Fitting a nanobody to a bacterial PilZ domain

A protein surface that mixes oily and charged side chains poses two chemical problems at once. A binder must shield the nonpolar groups from water, yet give every polar group it covers a partner to replace the water it displaces. Here the surface belongs to a bacterial PilZ domain-containing protein, and the binder is a 116-residue nanobody with three binding loops, CDR1, CDR2 and CDR3.

Target sequence: MASESADIDRRGQKRYIMREGTYAFLRPPSNKIGQIIDISMSGLAFCYFSTNGASRDAQGLDLLVEEGLCLENIPYTTVNDFVLPNEQPFSQITMRRRCIKFGPLSVKHKQHLQQLIERYGCEA

Starting nanobody: EVQLVESGGGLVQAGGSLGLSCSASGLVLLILMTGWYRQAPGKQREFVARITNGGSTYYADTVKGRFTISRDNAKNTVYLQMNSLKPEDTAVYYCSSLTYDAETYWGQGTLVTVSS

Computed backbone of the complex, before any changes:
Amino acid sequence: MASESADIDRRGQKRYIMREGTYAFLRPPSNKIGQIIDISMSGLAFCYFSTNGASRDAQGLDLLVEEGLCLENIPYTTVNDFVLPNEQPFSQITMRRRCIKFGPLSVKHKQHLQQLIERYGCEA
Amino acid sequence: EVQLVESGGGLVQAGGSLGLSCSASGLVLLILMTGWYRQAPGKQREFVARITNGGSTYYADTVKGRFTISRDNAKNTVYLQMNSLKPEDTAVYYCSSLTYDAETYWGQGTLVTVSS
Repeated sequence: MASESADIDRRGQKRYIMREGTYAFLRPPSNKIGQIIDISMSGLAFCYFSTNGASRDAQGLDLLVEEGLCLENIPYTTVNDFVLPNEQPFSQITMRRRCIKFGPLSVKHKQHLQQLIERYGCEA
Repeated sequence: EVQLVESGGGLVQAGGSLGLSCSASGLVLLILMTGWYRQAPGKQREFVARITNGGSTYYADTVKGRFTISRDNAKNTVYLQMNSLKPEDTAVYYCSSLTYDAETYWGQGTLVTVSS
């Protein structure tokens, strides 16, 4: 899959630019929280900070909003992960962009994901 | 690592005001949100207020309208302005930050005593 998240979907799914305040959490052992940039029913891209290179994959992914947990333990695979320009004063901290594809979603996951997109998404 | 130091606690009469500060140092760019919690003797620690790096604020119902959380990014400092203080606001107030590495850091606490 191509690494750019701006395209209209290649699997028949719309992409939405996400407003600030939505986050992806890579569950332990990765233990990383990143801001969601865009999302579709098939995957998402998020940005995160790291001090030790690309974060390891986790067994699952949580989606969070500022009010709390929105979806938990979504199966996924990483499609791409690369360094972004970092204007930080600390040399140990890098900003990375990760693109992921969801694995099989339960009916509950699909319903909650659709609600998240409706509430926080903007059509690209 | 992140270090948090609270200041501004003290004794104040009911109806009065007091401002608390939480100064952050270390890897402060990793901070996702910072909040205040309080613990009275014999009680559980409870949420007071929180501010995210995007600027959104949240308050416990018991302090809404009386307390204001704010942030000065140039100083890496989060403030809690407490107005219309009541004796039940007496507690040790703790600053806490959650980072993008999903780590939680706590300050040492600062005592606020509200007398009748």

All structures and binding effects here are computed rather than measured, so they may be mistaken. Residues are numbered sequentially along each chain, without an antibody numbering scheme. Substitutions are always in the binder, and each trial is compared with the parent, the best design so far. The first parent is the starting nanobody, which cannot be placed on the target with confidence.

Is any binding penalty predicted from Leu98Met in CDR3? Yes, a penalty. Methionine is about as oily as leucine but unbranched and more flexible. Neither version has a dependable position on the target, so contacts cannot explain the difference, and Leu98 stays.

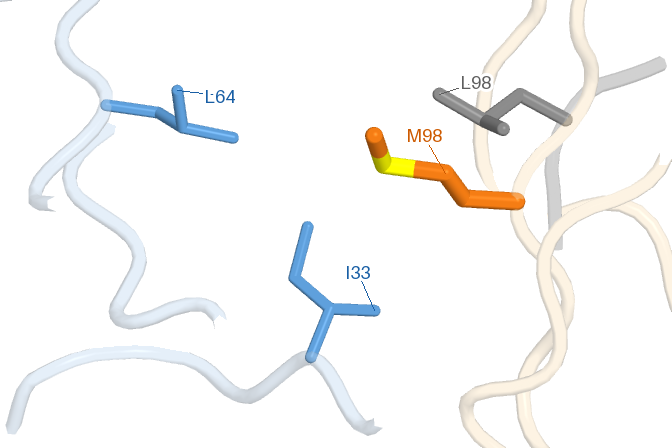
Binder Leu98Met with target Ile33 and Leu64; in the close-ups, old side chains are gray, new ones orange and target residues blue. The close-ups each come from a single predicted structure, whose polar contacts are dashed; the text follows the consensus of the predictions, so the two can differ.

Do Leu30Val and Leu32Ile in CDR1, with Thr52Arg in CDR2, compromise predicted binding? Yes, it is compromised. Two leucines give way to side chains that branch nearer the backbone, and a small hydroxyl-bearing residue becomes long and positive. The complex remains uncertain, no one substitution can be blamed, and all are dropped.

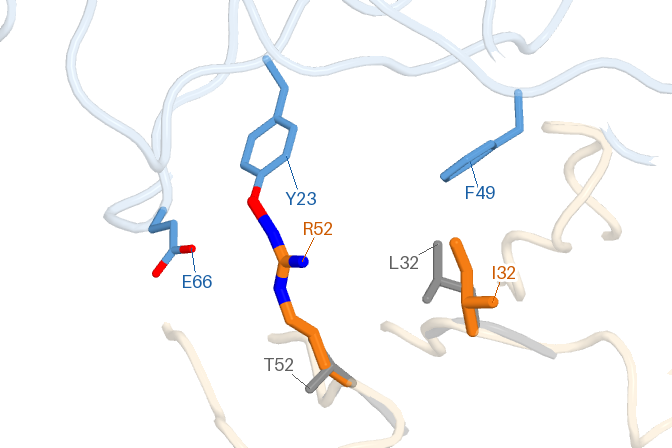
Binder Leu32Ile and Thr52Arg with target Tyr23, Phe49 and Glu66.

Is predicted binding preserved with Leu98Tyr and Thr99Asn in CDR3? No, it is reduced. The pair adds an aromatic ring and an amide, but the nanobody still finds no reliable placement from which to read a cause. The parent is unchanged.

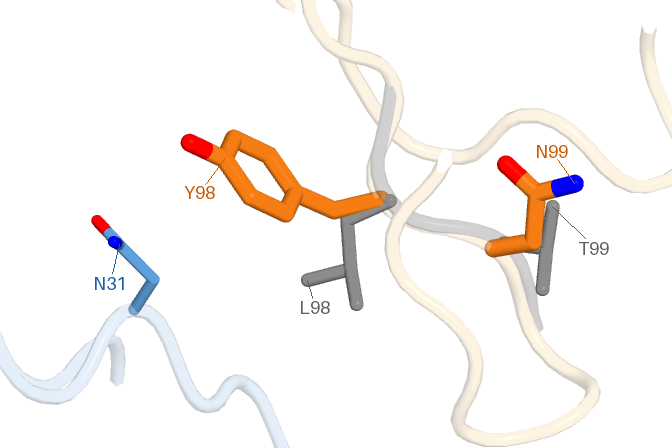
Binder Leu98Tyr and Thr99Asn with target Asn31.

If Val28Ile in CDR1, Gly54Phe in CDR2 and Tyr100Met in CDR3 were made, would the nanobody be expected to lose grip? Yes, its predicted grip loosens. All three side chains become less polar or bulkier, yet no definite interface emerges. The reason stays open, and the starting design remains the parent.

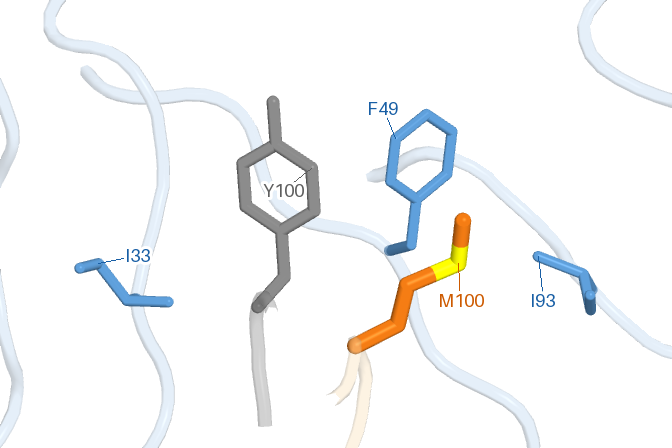
Binder Tyr100Met with target Ile33, Phe49 and Ile93.

Do Leu29Ile in CDR1, Gly54Asn in CDR2 and Tyr100Phe in CDR3 make a better or a worse predicted binder? A far better one. Where the parent has no trustworthy contacts, each new residue now has a role. Ile29 rests against the target's Phe49 and Phe90, and Asn54 hydrogen-bonds to target Glu66. Phe100 nestles against target Tyr23, Ile33 and Phe49, while its backbone hydrogen-bonds to that of Ile33, in a strand.

Shedding tyrosine's hydroxyl plausibly suits those largely nonpolar neighbors, while an amide suits a carboxylate. This trial cannot divide the credit, and all three substitutions pass into the new parent.

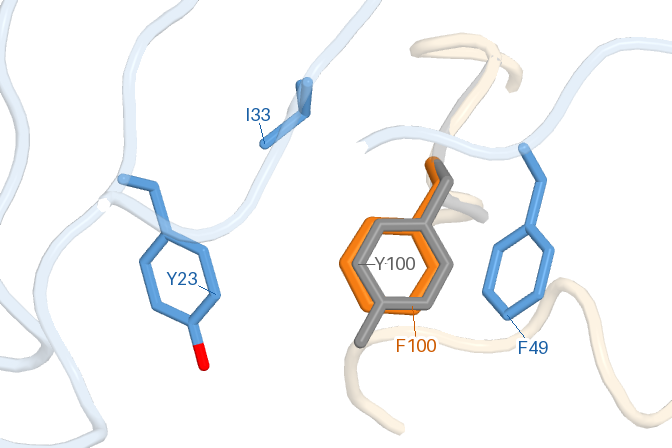
Binder Tyr100Phe with target Tyr23, Ile33 and Phe49.

Do Thr52Ser and Asn54Gly in CDR2 carry a predicted binding penalty? They do. Ser52 keeps threonine's hydrogen bond to target Glu66 but, lacking the methyl group, no longer packs against it. Gly54 trades asparagine's bond to Glu66 for a backbone bond to target Glu20. Farther off, binder Ile29, Leu30 and Phe100 lose contact with target Phe49, Ile93 and Ile33, respectively, suggesting that trimming CDR2 shifts the whole nanobody. The parent stands.

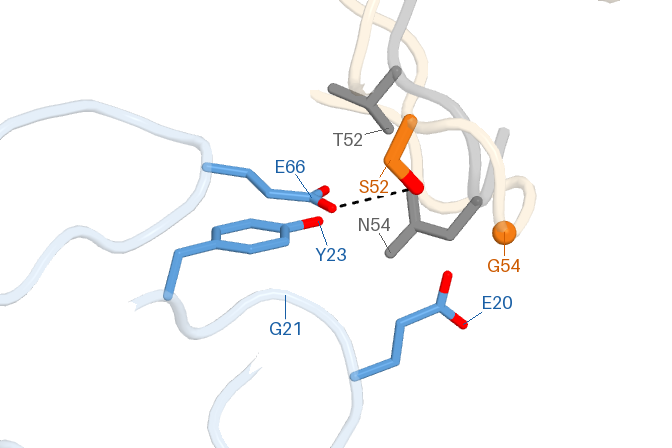
Binder Thr52Ser and Asn54Gly with target Glu20, Gly21, Tyr23 and Glu66.

Would Leu27Tyr in CDR1, Thr52Ile in CDR2 and Leu98Ile in CDR3 compromise modelled binding? Yes, severely, and the placement becomes uncertain. In the parent, Leu27 lies against target Phe90, Leu98 against Ile33, and Thr52 both touches and hydrogen-bonds to Glu66. Isoleucine cannot make that bond, which is one possible cause, but two nonpolar contacts are reshaped at the same time. None is kept.

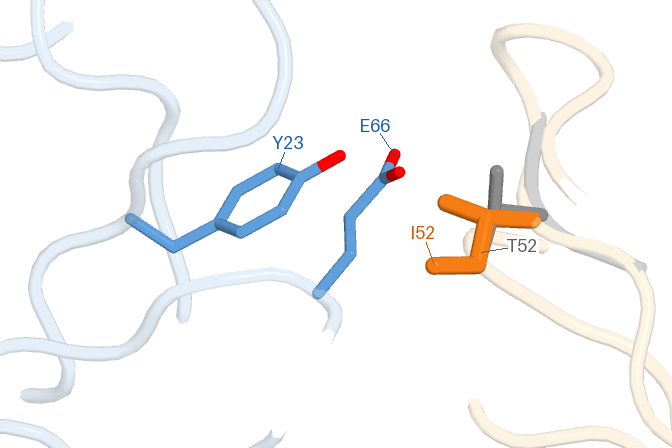
Binder Thr52Ile with target Tyr23 and Glu66.

Does the variant with Ser56Asn in CDR2 and Asp101Glu in CDR3 preserve predicted binding? It preserves and improves it. Asn56 hydrogen-bonds to target Glu66 as serine does. Glu101, like aspartate, forms a salt bridge with target Lys32 and a backbone hydrogen bond to Asn31. The new contact appears elsewhere, a hydrogen bond from binder Asn54 to target Tyr23. Longer side chains may reach the same partners with less strain, though their separate effects are unknown. Both join the parent.

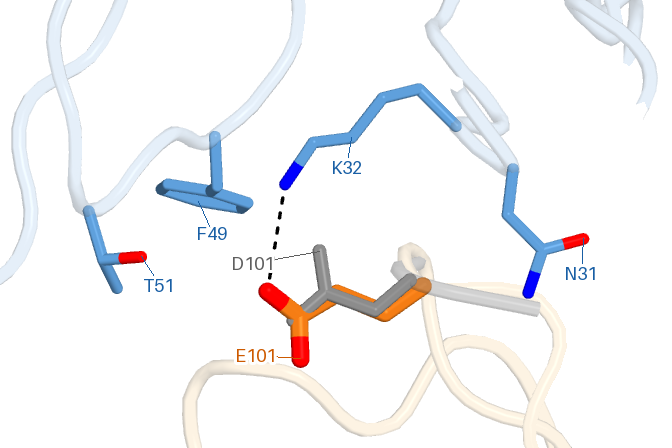
Binder Asp101Glu with target Asn31, Lys32, Phe49 and Thr51.

Would Leu27Asn and Val28Asp in CDR1, with Asn54Val in CDR2, cost the nanobody any predicted grip? Yes, a great deal. Leu27's packing on target Phe90 gives way to Asn27 merely grazing Ile93. Asp28 loses valine's faint touch on Phe90, and binder Ile29 also leaves that ring. Val54 still meets target Glu20 but cannot make asparagine's hydrogen bonds to Tyr23 and Glu66. The likely trouble is a double mismatch, with polar groups facing an oily patch and an oily group facing polar partners. The parent is retained.

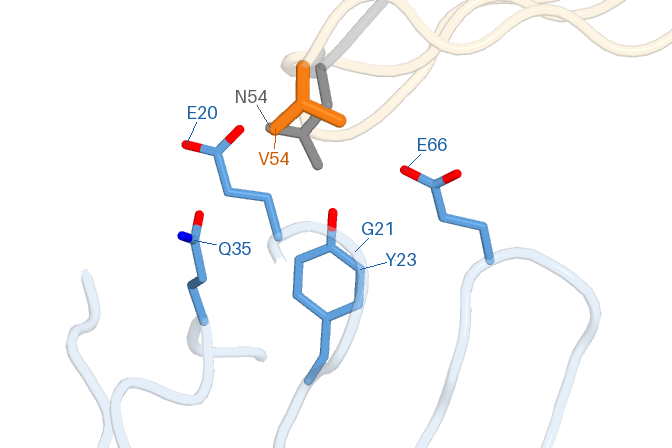
Binder Asn54Val with target Glu20, Gly21, Tyr23, Gln35 and Glu66.

Is the predicted binder better or worse with Gly26Ser in CDR1 and Thr52His in CDR2? Much worse. Gly26 only brushes target Phe90, and serine holds no lasting contact. His52 leans on target Glu66 without threonine's hydrogen bond. Binder Leu30 also loses target Phe49, and Asn54 loses its bond to Tyr23. The larger histidine may crowd CDR2, although replacing a flexible glycine could also matter. Both are discarded.

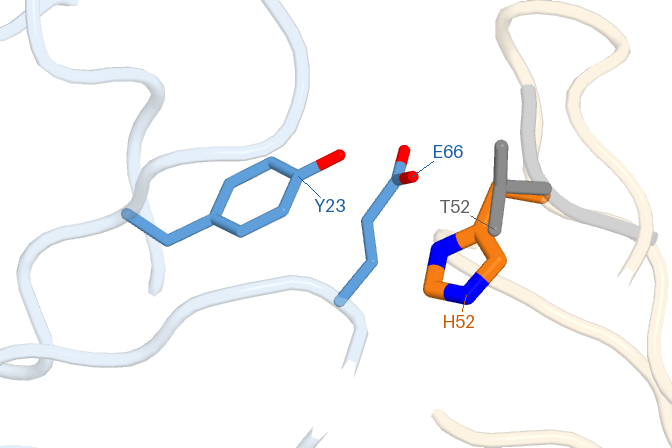
Binder Thr52His with target Tyr23 and Glu66.

Is a binding penalty expected from Arg50Trp and Tyr58Ser in CDR2? Yes, a large one, with no dependable placement left. In the parent, Arg50 hydrogen-bonds to the backbone of target Glu66, while Tyr58 bonds to Glu66 and lies against both it and Glu67. The pair removes a positive charge near two acids and a broad contact surface, and either loss could be responsible. The parent stays.

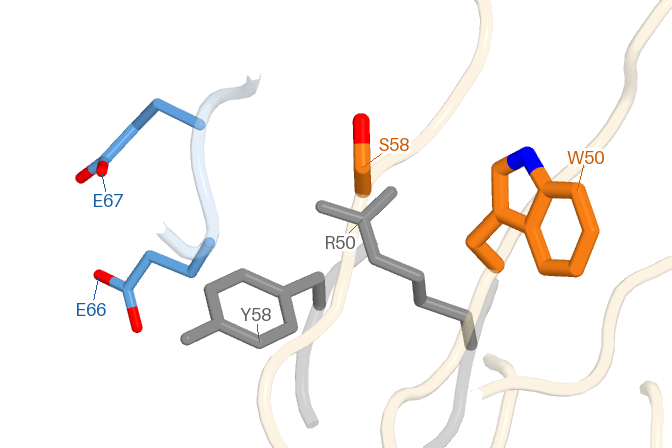
Binder Arg50Trp and Tyr58Ser with target Glu66 and Glu67.

Does Tyr58Arg alone compromise predicted binding? No, it stays about the same. Arg58 keeps contact with target Glu67 but gives up tyrosine's hydrogen bond and packing with Glu66, against which binder Asn56 now settles. That contact, or a positive charge near the acids, may offset the loss. Tyrosine's hydrogen bond thus seems dispensable, but with no clear gain the parent keeps Tyr58.

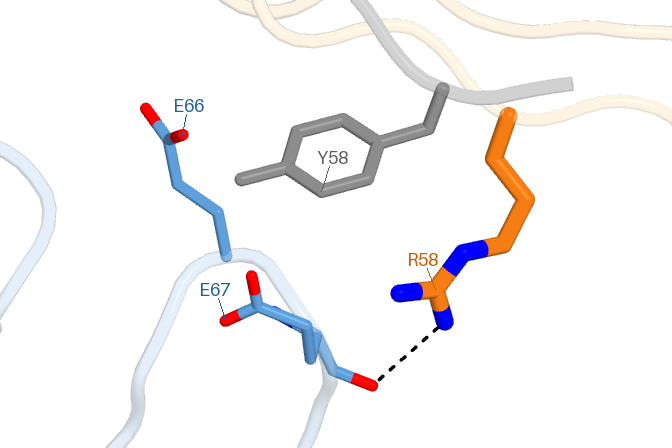
Binder Tyr58Arg with target Glu66 and Glu67.

Is modelled binding preserved in the Arg50Lys variant of CDR2? Preserved and improved. Lysine keeps both the positive charge and the hydrogen bond to the backbone of target Glu66, and binder Asn56 gains packing against that residue. The slimmer side chain may let the loop settle more closely, but the same Asn56 contact accompanies Tyr58Arg without a benefit, so it is not a full explanation. Lys50 is carried into the parent.

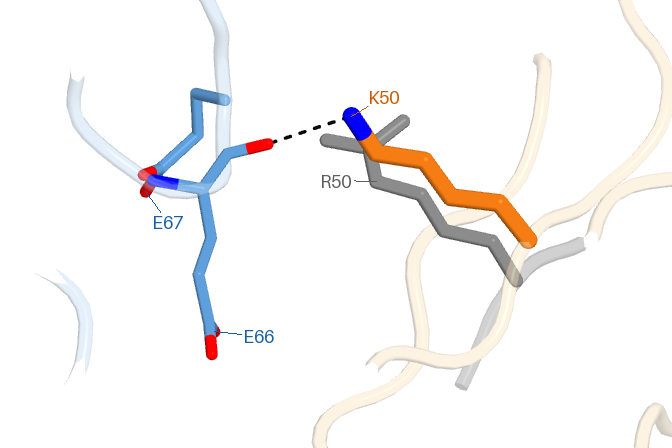
Binder Arg50Lys with target Glu66 and Glu67.

With Leu30Arg in CDR1 and Tyr58Leu in CDR2, would the nanobody's predicted grip slip? Yes, sharply, and its position becomes doubtful. Leu30 in the parent sits against target Phe49 and Ile93, where burying arginine's charge would probably be costly. Leu58 offers target Glu66 and Glu67 neither tyrosine's hydroxyl nor a positive charge. The two effects cannot be separated, and neither substitution is adopted.

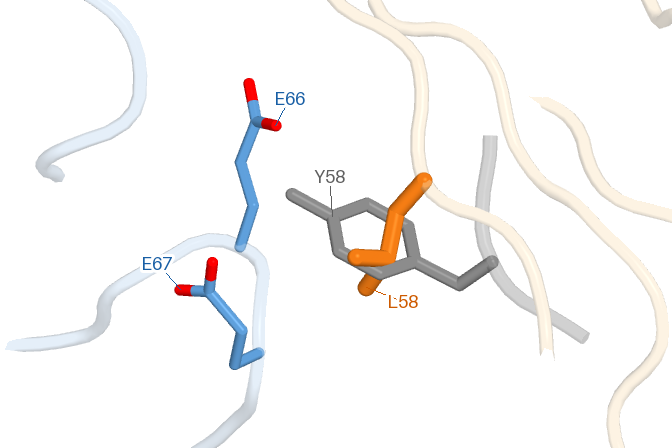
Binder Tyr58Leu with target Glu66 and Glu67.

Do Leu32Tyr in CDR1 and Ala102Phe in CDR3 give a stronger or a weaker predicted binder? A far weaker one, with no reliable placement. The parent's Leu32 fits against target Tyr23 and Ile33, and Ala102 against Phe25, Asn31 and Ile33. If even alanine reaches three neighbors, there may be little room for a ring, and tyrosine could likewise overfill leucine's place. The parent keeps its smaller residues.

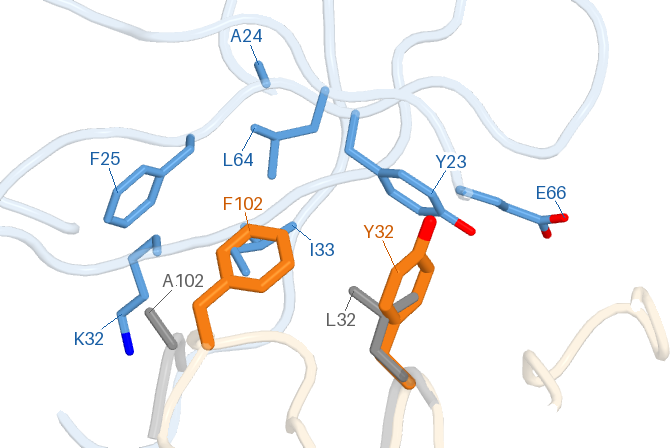
Binder Ala102Phe and Leu32Tyr with target Tyr23, Ala24, Phe25, Lys32, Ile33, Leu64 and Glu66.

Does Asn54Gly on its own bring a predicted penalty? Yes, a large one. Asn54 in CDR2 packs against target Glu20 and hydrogen-bonds to Tyr23 and Glu66, whereas glycine retains only a glancing touch on Glu20. Binder Asn53 also loses its bond to target Tyr23, and Phe100 its packing on Ile33. This single substitution isolates the value of Asn54, which appears to steady the interface beyond its own loop. It stays.

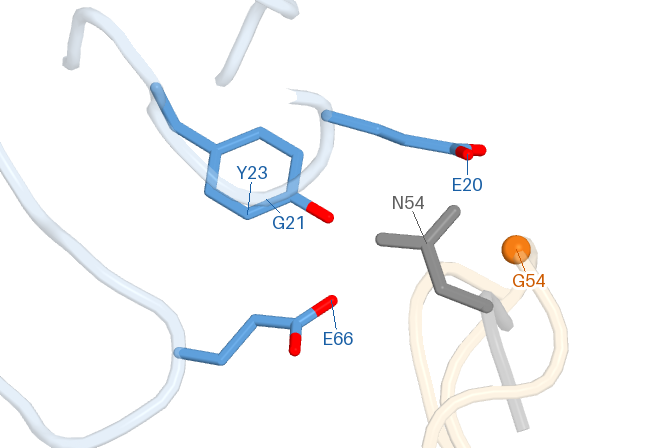
Binder Asn54Gly with target Glu20, Gly21, Tyr23 and Glu66.

Are Leu32Ile in CDR1 and Tyr58His in CDR2 expected to compromise binding? Yes, heavily. Yet Ile32 still meets target Tyr23 and Ile33, and His58 reproduces tyrosine's contacts with Glu66 and Glu67. The losses lie elsewhere: binder Ile29 leaves target Phe49, Asn54 loses its bond to Tyr23, and Phe100 stops packing on Ile33. Small differences in shape may displace the neighbors, though the local contacts do not show how. The parent holds.

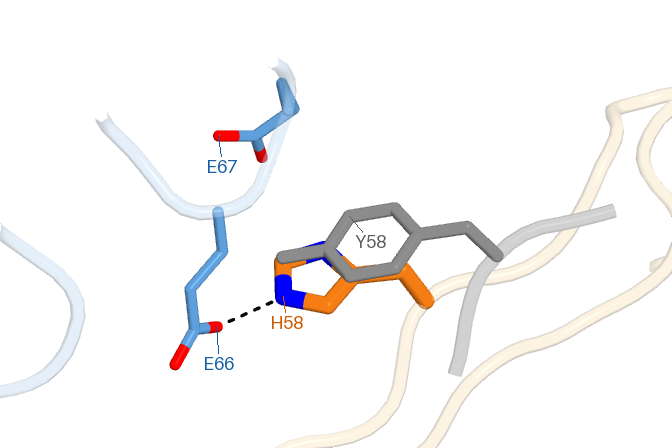
Binder Tyr58His with target Glu66 and Glu67.

Does predicted binding survive Tyr58Asn in CDR2 with Phe100Asn and Glu101Pro in CDR3? No, it is greatly reduced, and the complex becomes uncertain. Asn58 is shorter than the tyrosine that spans target Glu66 and Glu67. Asn100 lacks the ring that meets Tyr23, Ile33 and Phe49. Pro101 cannot form the salt bridge to target Lys32 and may distort the backbone that bonds to Asn31 and Ile33. Any of these could contribute, and all are rejected.

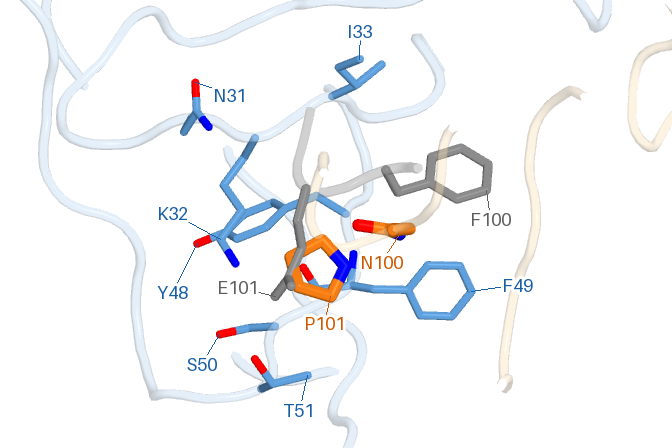
Binder Tyr58Asn, Phe100Asn and Glu101Pro with target Asn31, Lys32, Ile33, Tyr48, Phe49, Ser50 and Thr51.

The best design overall is the parent produced by Arg50Lys, which also carries Leu29Ile, Gly54Asn, Ser56Asn, Tyr100Phe and Asp101Glu. It has a confidently modelled interface and is predicted to bind far better than the starting nanobody.

Final nanobody: EVQLVESGGGLVQAGGSLGLSCSASGLVILILMTGWYRQAPGKQREFVAKITNNGNTYYADTVKGRFTISRDNAKNTVYLQMNSLKPEDTAVYYCSSLTFEAETYWGQGTLVTVSS

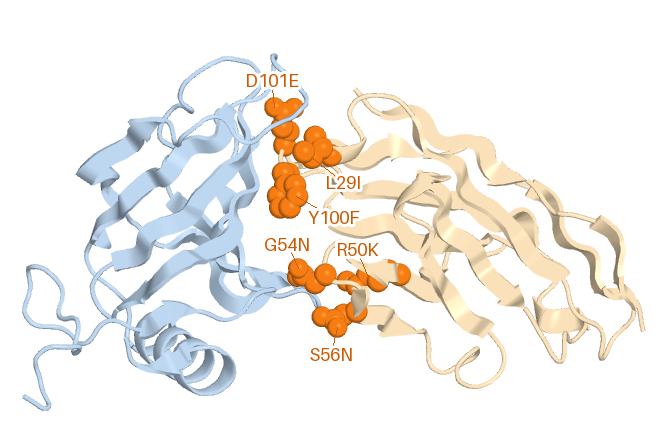
The final complex, with the target pale blue, the binder pale orange and side chains that differ from the start as orange spheres.

For the target's largely nonpolar patch of Tyr23, Phe25, Ile33, Phe49, Phe90 and Ile93, the predictions favor well-fitted hydrophobic side chains. The binder supplies leucines at 27, 30, 32 and 98, isoleucine at 29, phenylalanine at 100 and a small alanine at 102. Backbone hydrogen bonds from 100 and 101 secure CDR3 to the target's strand, and glutamate at 101 pairs with target Lys32.

Around target Glu66 and Glu67, the predictions favor hydrogen-bond donors in CDR2: lysine at 50, threonine at 52, asparagines at 54 and 56, and tyrosine at 58, where arginine does about as well. Binder Asn53 and Asn54 also engage target Tyr23. The firmest evidence, from single substitutions, supports keeping Asn54 and choosing lysine over arginine at 50.

The predictions argue against stripping the side chain from 54. Less certainly, since these changes come in combinations, they argue against polar or charged residues at 27, 30 and 100, rings at 32 and 102, bulk at 50 and 52, and proline at 101. Even a conservative substitution that keeps its own contacts needs checking across all three loops.